# Fitting a nanobody to the strand face of a Neisseria DUF4288 protein

The surface this nanobody covers is a set of beta strands rich in leucines and aromatic rings, together with neighboring loops and a helical stretch near the C-terminus. It belongs to a DUF4288 domain-containing protein from Neisseria. All structures and shifts in binding described here come from computation, not experiment.

Target sequence: MPNTRSPTGWYYCSYLLRLTLAGSPSVQDPEARFLSYENTVLIRADSSLEAYDKTLRIARENETSYTNEHQQDVQWKLVGITDILPIYEALGDGAEIAFTLRPPRKLKNLQKWVLPRERFAES

Starting nanobody: QWQLVESGGGLVQAGGSLRLSCTASGFDSSNADFGWYRQTAGNEREWVAFIDTIDITIYADSVKGRFTISRDNAKNTVYLQMNSLKPEDTAVYYCAALNFRLKRLSWGQGTPVTVSS

Here is the predicted structure of the unmutated complex.
């Protein structure tokens, strides 16, 4: 397997977790829907494999559990590592840290994701 | 800390409309993802709708085209507009918010909705 090295020693790494209800029959159901989050972290590593292993450790540490307000035991369960990308630019203002191609979409559907500047105006 | 209070539930005839509200306190709603869930007796809580911090929305197939989730951050409130209601929509509806720092989903106490035929 090719071992892509980062010229900067930094990697853009992502993992996906899903929220499950302990004891629910739906936990193992591939048709069930789960609230999920994808988290992205900066990883210092000498190889993509090292970056993967570090990211997996972080992801497993985030498989936390708690009892919610309705006395149900819930757990974040790891789905998997979703990205390991070398960062080619020195970290800094304007550095490109990630690049993702998406399947072709109609312009009108691309425009739905555009954030207007006004969303970020104070107050 | 984080509190969510649902309101707007009640009795409505099939084909009718109802708007649920979820008012947040103890945090700024602009910094949270929100969802609506519903539950009938003897069944697991069912996800209905989701809205993230940049207002991207996702719906369960059973409600697509009939329900709309939205937020008004000035009022610290999230809404569920329910149109073309069916008796199958009868449930207790719960607002939920994702606390990013704690990675926990916080729940309200629920608001009952009954859709009569």
């Amino acid at each position: 397997m090719p071992n892509t090295r980062s010229p900067t020693g930094w990697y853009y790494c992502s993992y996906l977790l899903r929220l499950t209800l302990a004891g629910s029959p739906s936990v193992q159901d591939p048709e069930a829907r789960f609230l999920s989050y994808e988290n992205t972290v900066l990883i210092r590593a000498d190889s993509s494999l090292e970056a993967y292993d570090k990211t997996l450790r972080i992801a497993r540490e985030n498989e936390t559990s708690y009892t919610n307000e309705h006395q149900q035991d819930v757990q974040w369960k790891l789905v998997g590592i979703t990205d390991i990308l070398p960062i080619y630019e020195a970290l800094g203002d304007g550095a490109e840290i990630a690049f993702t191609l998406r399947p072709p979409r109609k312009l009108k559907n691309l425009q739905k994701w555009v954030l207007p500047r006004e969303r970020f105006a104070e107050s | 800390q984080w509190q969510l209070v649902e309101s707007g539930g009640g009795l409505v005839q099939a084909g009718g409309s109802l708007r649920l509200s979820c008012t947040a306190s103890g945090f700024d709603s602009s910094n949270a993802d929100f969802g609506w869930y519903r539950q009938t007796a003897g069944n697991e809580r069912e996800w209905v709708a989701f809205i993230d911090t940049i207002d991207i929305t996702i719906y369960a197939d059973s409600v697509k085209g009939r329900f709309t989730i939205s937020r008004d951050n000035a009022k610290n409130t999230v809404y569920l507009q329910m149109n073309s209601l069916k008796p199958e929509d009868t449930a207790v509806y719960y607002c939920a918010a994702l606390n990013f720092r704690l990675k926990r989903l916080s729940w309200g106490q629920g608001t009952p909705v009954t859709v009569s035929s």

Residues are numbered consecutively along each chain, without an antibody scheme. Replacements are always in the nanobody, and each mutant is compared with the parent sequence, meaning the best design up to that point.

## CDR2 and CDR3 across the strands and helix

The first mutant, Ile56Arg + Leu105Phe, is much more likely to bind than the starting nanobody, by the model. The start has no reliable placement on the target. Now Arg56 in CDR2 lies against target Leu115, while Phe105 in CDR3 sits among target Leu19, Leu21 and Val74 and makes backbone hydrogen bonds to target Tyr66 and Asn68. A phenyl ring plausibly fills that greasy patch better than leucine, though the two replacements cannot be credited separately. Both enter the parent sequence.

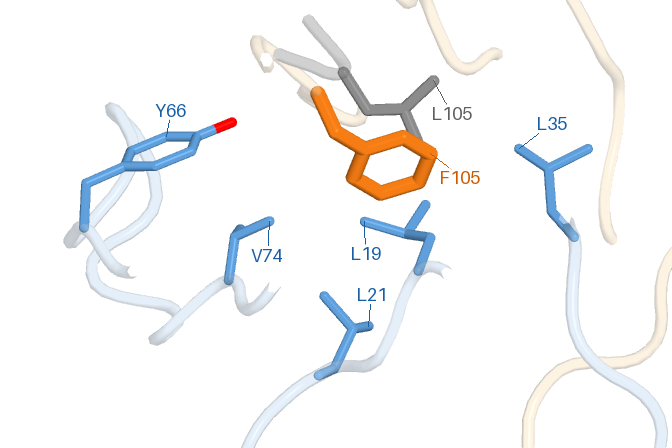
Leu105Phe, with the old side chain gray, the new one orange, and target Leu19, Leu21, Leu35, Tyr66 and Val74 blue. Throughout, dashed lines are the polar contacts of just the one model drawn; the text goes by what most predictions agree on, which may be fewer bonds.

With Asp33Ser + Leu98Phe + Phe105Tyr + Ser106Gly, predicted binding becomes far less likely. In the parent sequence, Asp33 in CDR1 hydrogen bonds to target Tyr37, Ser106 does the same with target Glu69, and Leu98 touches target Leu35. The mutant trims both polar side chains while enlarging two hydrophobic ones, and the model can no longer place it with confidence.

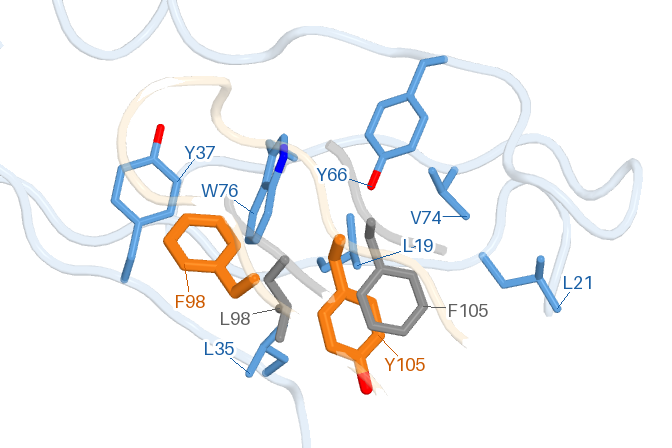
Phe105Tyr and Leu98Phe near target Leu19, Leu21, Leu35 and Tyr37.

Ile54Ala + Asp55Gly + Leu98Met + Phe105Leu is also much less likely to bind in the model, and no dependable complex emerges. Asp55 only grazes target Arg119, but Ile54 rests on target Phe120 and Phe105 on the leucine patch. Losing hydrophobic bulk in both loops is a reasonable explanation.

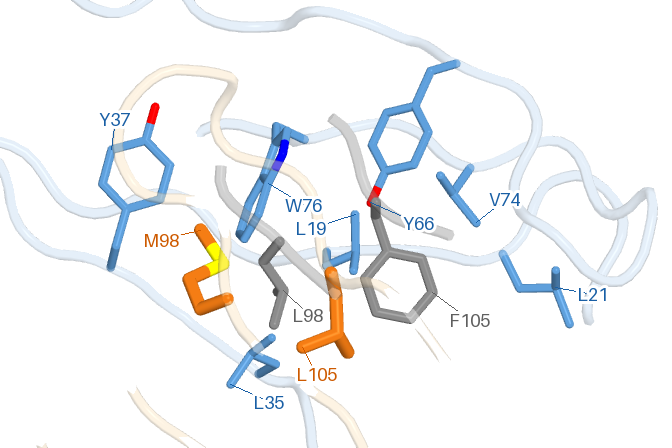
Phe105Leu and Leu98Met beside target Leu19, Leu21, Leu35 and Trp76.

For Arg56Ile + Phe100Pro, the computed chance of binding drops sharply. The mutant removes the arginine lying on target Leu115 and a CDR3 ring that contacts target Leu17, Tyr37, Asn39 and Trp76. Its placement becomes uncertain, and either loss could be responsible.

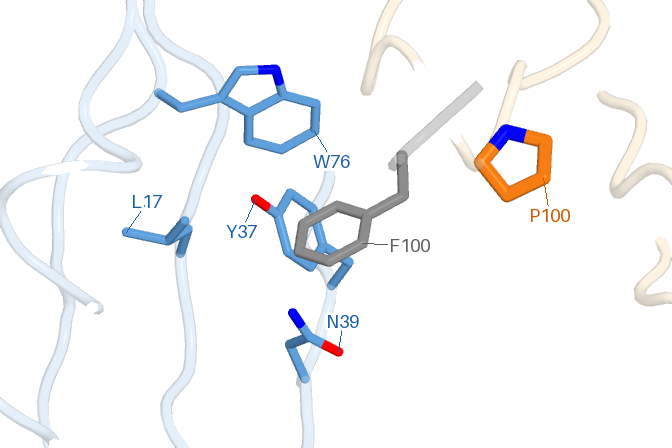
Phe100Pro with target Leu17, Tyr37, Asn39 and Trp76.

## CDR3 around target Tyr37 and Trp76

The model rates Asp52Thr + Leu98Val more likely to bind. Where Leu98 touches target Leu35, the shorter, branched valine settles against target Tyr37 and Trp76. Position 52 in CDR2 has no lasting contact before or after, but nearby Thr53 gains a backbone hydrogen bond to target Arg119, and Asp55 a salt bridge to it. Asp33 also comes to rest on target Tyr37. The nanobody may be seating more closely overall, and both replacements are kept.

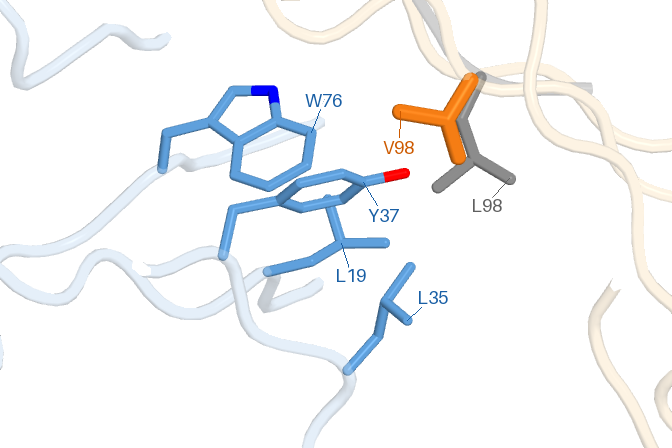
Leu98Val among target Leu19, Leu35, Tyr37 and Trp76.

Asp55Tyr + Lys103Gln + Phe105Trp + Ser106Val makes binding far less likely, according to the model. It removes the charge behind the new salt bridge and the Ser106 hydroxyl, at a position that now bonds to target His70. It also shortens Lys103, which stretches along target Asn62, Thr64 and Trp76, and puts a bigger ring at the leucine patch. With no trustworthy complex, these costs cannot be separated.

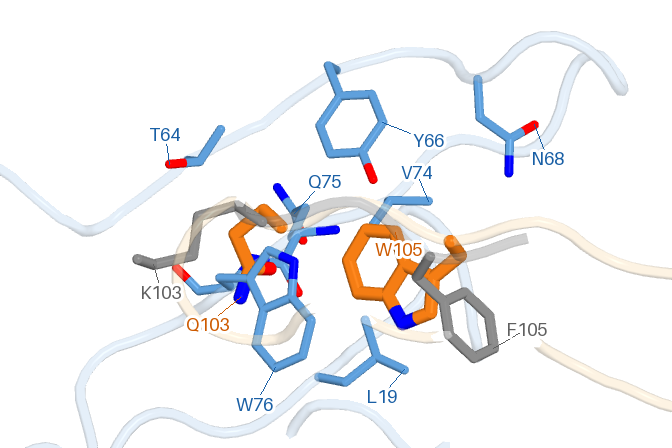
Phe105Trp and Lys103Gln, overlaid on the parent sequence's pose, near target Leu19, Thr64, Tyr66 and Trp76.

Phe34Met + Phe100Pro leaves the predicted likelihood of binding about the same. Neither side chain at CDR1 position 34 stays in touch with the target. Of the phenylalanine's partners at 100, proline keeps only target Tyr37. Meanwhile Lys103 leaves target Asn62 for Tyr37, and framework Gln1 and Glu44 reach target Glu69 and Ser26, respectively. The ring at 100 thus looks dispensable here, although the parent sequence does not change.

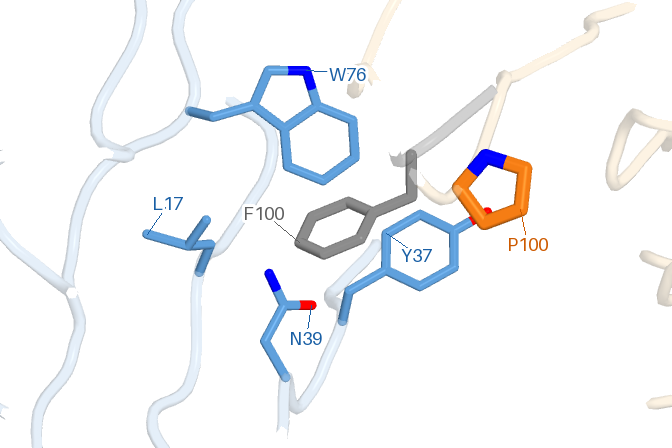
Phe100Pro facing target Leu17, Tyr37, Asn39 and Trp76.

The mutant Arg56Trp + Val98Tyr is computed to be much less likely to bind. Trp56 still lies on target Leu115, but loses the arginine's packing against target Trp113 and its hydrogen bond to that residue's backbone. Tyr98 spreads over target Leu19, Leu35 and Tyr37 while giving up Trp76, and Thr53 loses its bond to target Arg119. The larger rings may hold the loops out of position.

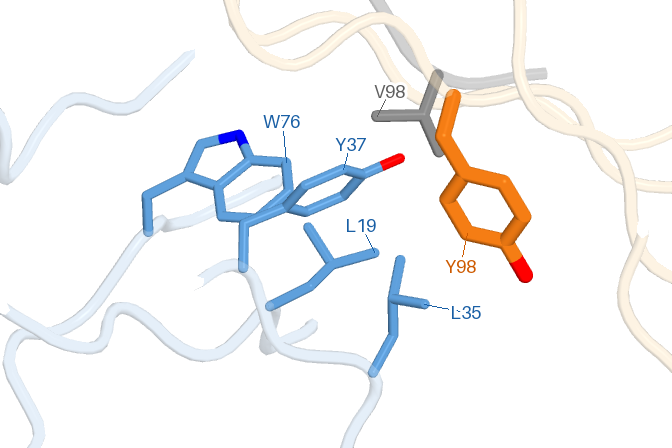
Val98Tyr with target Leu19, Leu35, Tyr37 and Trp76.

Binding becomes more likely in the model with Ala32Tyr + Asp55Gly + Phe100Pro + Arg104Tyr. Position 104 trades a salt bridge with target Glu69 for aromatic packing on target Tyr66. Pro100 again touches only target Tyr37, while Lys103 moves from target Asn62 to lie on Tyr37 and hydrogen bond to Asn39, perhaps using room the ring has vacated. Phe105 regains target Leu21.

CDR2 gives up its salt bridge and the Thr53 bond to target Arg119, and Tyr32 has no persistent contact. My inference is that better CDR3 packing outweighs the lost polar links. All four replacements carry forward.

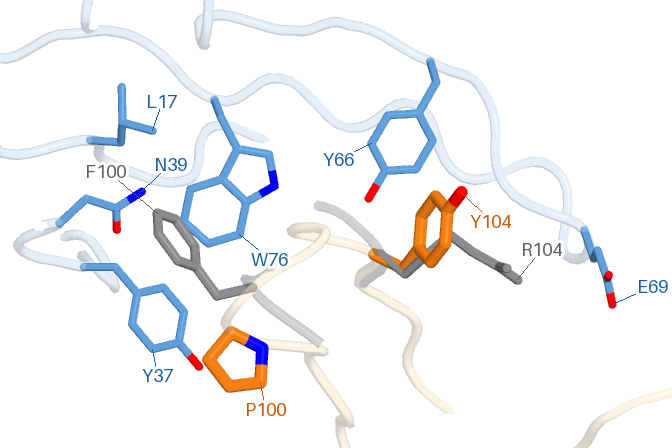
Phe100Pro and Arg104Tyr with target Tyr37, Asn39, Tyr66, Glu69 and Trp76.

## The flanks at target His70 and Leu115, and the strands between

Phe50Met + Gly55Ile + Tyr104Trp + Ser106Leu is less likely to bind, by the model. Met50 in CDR2 keeps the contact with target Leu35, Ile55 engages target Arg119, and Trp104 reaches target Asn68 as well as Tyr66. Leu106 exchanges the serine's hydrogen bond to target His70 for packing, while framework Trp2 gains a backbone bond there. The contacts mostly grow, so they do not readily explain the decline.

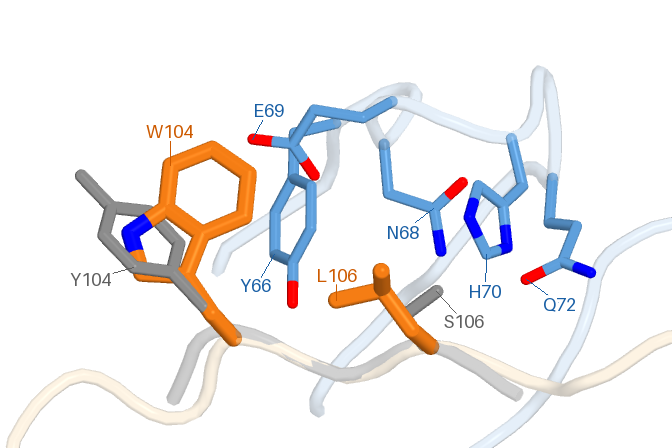
Tyr104Trp and Ser106Leu beside target Tyr66, Asn68, Glu69 and His70.

With Ile54Gly + Pro100Gly, the modelled chance of binding falls steeply. Gly54 retains the backbone bond to target Arg119 but loses the isoleucine's packing on target Leu115. Gly100 swaps contact with target Tyr37 for a backbone bond to Asn39, and Lys103 loses both of those partners. Glycines bury little surface and loosen loops, and either effect could matter.

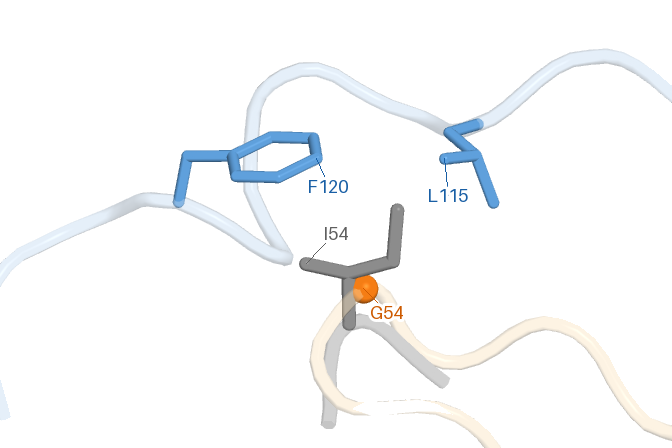
Ile54Gly next to target Leu115 and Phe120.

Ile54Tyr + Arg56Trp + Val98Leu + Lys103Asn comes out far less likely to bind, with no convincing predicted complex. Bulky rings replace both CDR2 residues that lie on target Leu115, and leucine lengthens the side chain facing target Tyr37 and Trp76. Asparagine is probably too short to cross those rings and reach target Asn39 as Lys103 does.

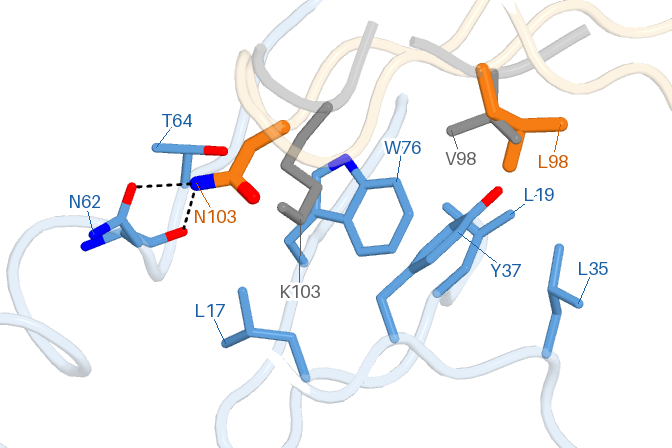
Lys103Asn and Val98Leu near target Leu35, Tyr37, Asn62 and Trp76.

The model gives Phe50Ile + Val98Leu + Pro100Tyr + Phe105His a much lower chance of binding and cannot settle on a placement. Phe50 and Phe105 both touch target Leu35 in the parent sequence; one becomes smaller and the other more polar. Enlarging both Val98 and Pro100 may also crowd target Tyr37.

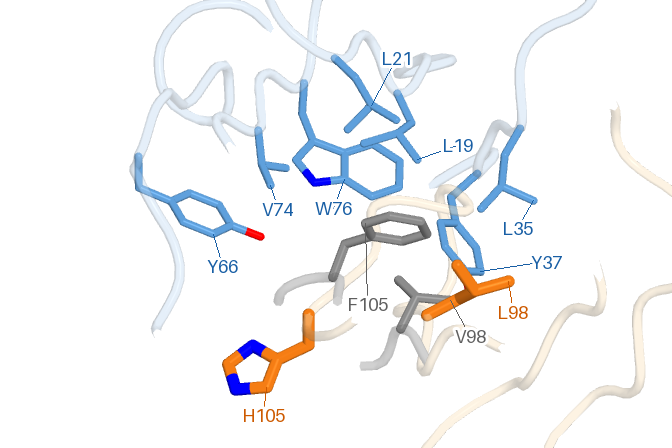
Phe105His and Val98Leu, overlaid on the parent sequence's pose, with target Leu19, Leu21, Leu35 and Tyr37.

For Phe34Met + Ile54Gly + Asn99Ser + Leu102Ile, binding is predicted to be less likely. Positions 34 and 102 have no regular target partner either way, and Ser99 gains only a glancing touch of target Trp76. Gly54 again loses target Leu115, and Lys103 again lets go of target Tyr37 and Asn39. New contacts, such as Val98 on target Leu19, apparently do not compensate.

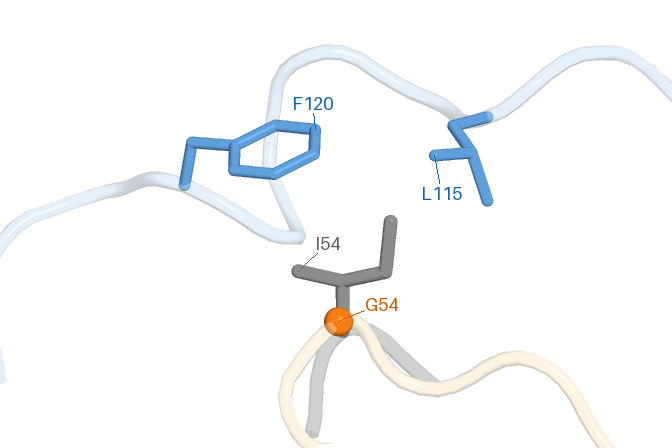
Ile54Gly with target Leu115 and Phe120.

Val98Trp + Ser106Thr is much less likely to bind in the model, which finds no reliable arrangement. Threonine keeps a hydroxyl that could in principle bond to target His70. I therefore suspect the large indole, placed where valine fits against target Tyr37 and Trp76, although neither replacement is tested alone.

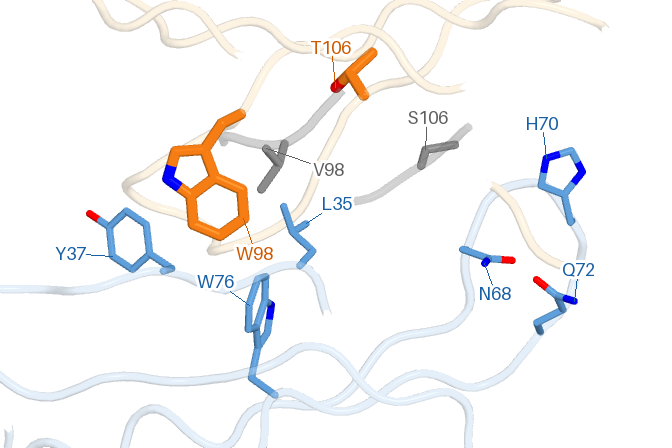
Val98Trp and Ser106Thr near target Tyr37, Asn68, His70 and Trp76.

## The helical contact at target Trp113 and the central strands

Ile54Leu + Arg56Ile lowers the computed likelihood of binding. Leu54 keeps its predecessor's contacts and adds target Phe120. Ile56 still touches target Leu115, but no longer reaches target Trp113 and has no side-chain donor for its backbone, which seems the likelier cost.

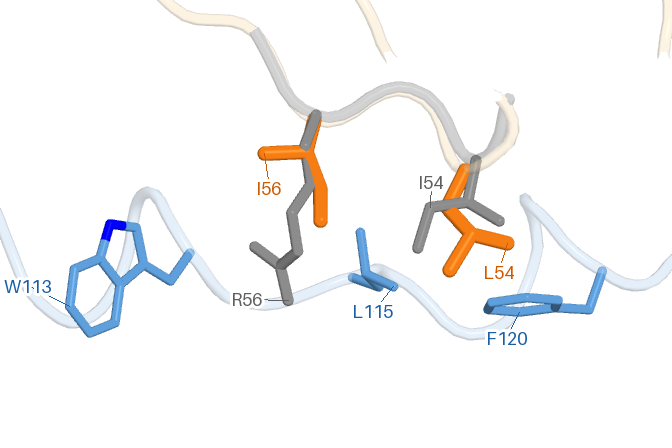
Ile54Leu and Arg56Ile against target Trp113, Leu115 and Phe120.

Arg56Lys + Phe105Tyr is likewise less likely to bind, by the model. Lysine keeps the charge and the contact with target Leu115 yet loses Trp113, suggesting that arginine's reach and flat guanidinium group matter. Tyr105 stays on target Leu19 and Leu21 but loses Leu35 and the backbone bond to Asn68. Its hydroxyl may sit poorly in so nonpolar a spot.

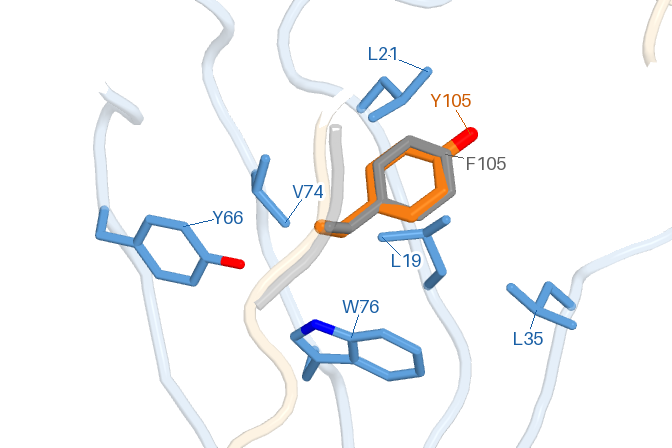
Phe105Tyr among target Leu19, Leu21, Leu35 and Tyr66.

With Phe50Val + Lys103Met, predicted binding is far less likely, and the complex is no longer well defined. Valine may fall short of target Leu35, which Phe50 touches. Methionine can mimic lysine's hydrocarbon stem on target Tyr37 and Trp76, but has no amine to offer target Asn39.

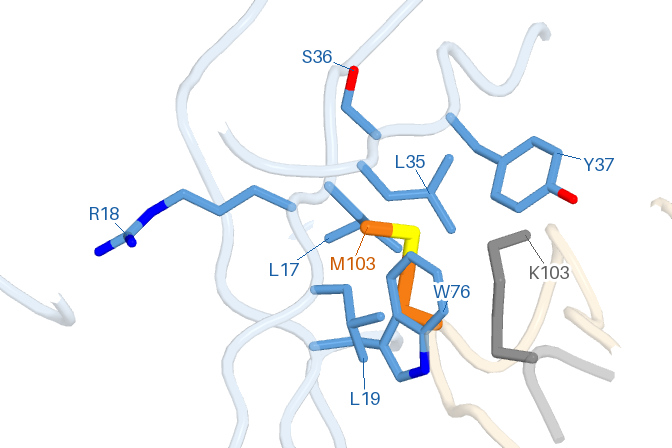
Lys103Met, overlaid on the parent sequence's pose, near target Leu17, Leu19, Tyr37 and Trp76.

## The interface as a whole

The best design is the parent sequence established by Ala32Tyr + Asp55Gly + Phe100Pro + Arg104Tyr, which also carries Ile56Arg + Leu105Phe and Asp52Thr + Leu98Val. The model is confident in its interface and finds it far more likely to bind than the start.

Final nanobody: QWQLVESGGGLVQAGGSLRLSCTASGFDSSNYDFGWYRQTAGNEREWVAFITTIGRTIYADSVKGRFTISRDNAKNTVYLQMNSLKPEDTAVYYCAAVNPRLKYFSWGQGTPVTVSS

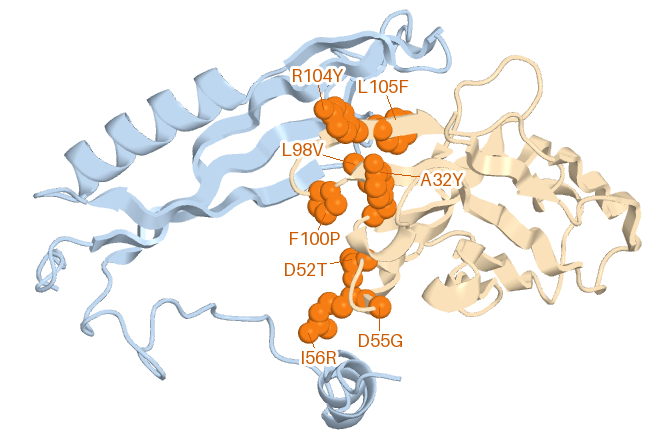
The final complex, with the target pale blue, the nanobody pale orange and side chains that differ from the start as orange spheres.

The predictions favor a CDR3 fitted closely to the strands. That means phenylalanine at 105 on the target's leucine patch, compact valine at 98 on target Tyr37 and Trp76, and lysine at 103 crossing those rings to bond with target Asn39. Tyr104 on target Tyr66, Ser106 at target His70 and backbone hydrogen bonds from 103 and 105 complete the loop's grip, while proline suffices at 100.

At the helix, they favor isoleucine at 54 on target Leu115 and arginine at 56 reaching target Trp113. Support comes from the nanobody's Asp33 and Phe50 and its framework residues Trp2, Glu44, Trp47 and Trp107.

Because replacements always come in groups, preferences at single positions remain inferences. Within that limit, the predictions argue against aromatic bulk at 98, glycine or alanine at 54, smaller side chains at 50, and even conservative departures from Arg56, Lys103 or Phe105.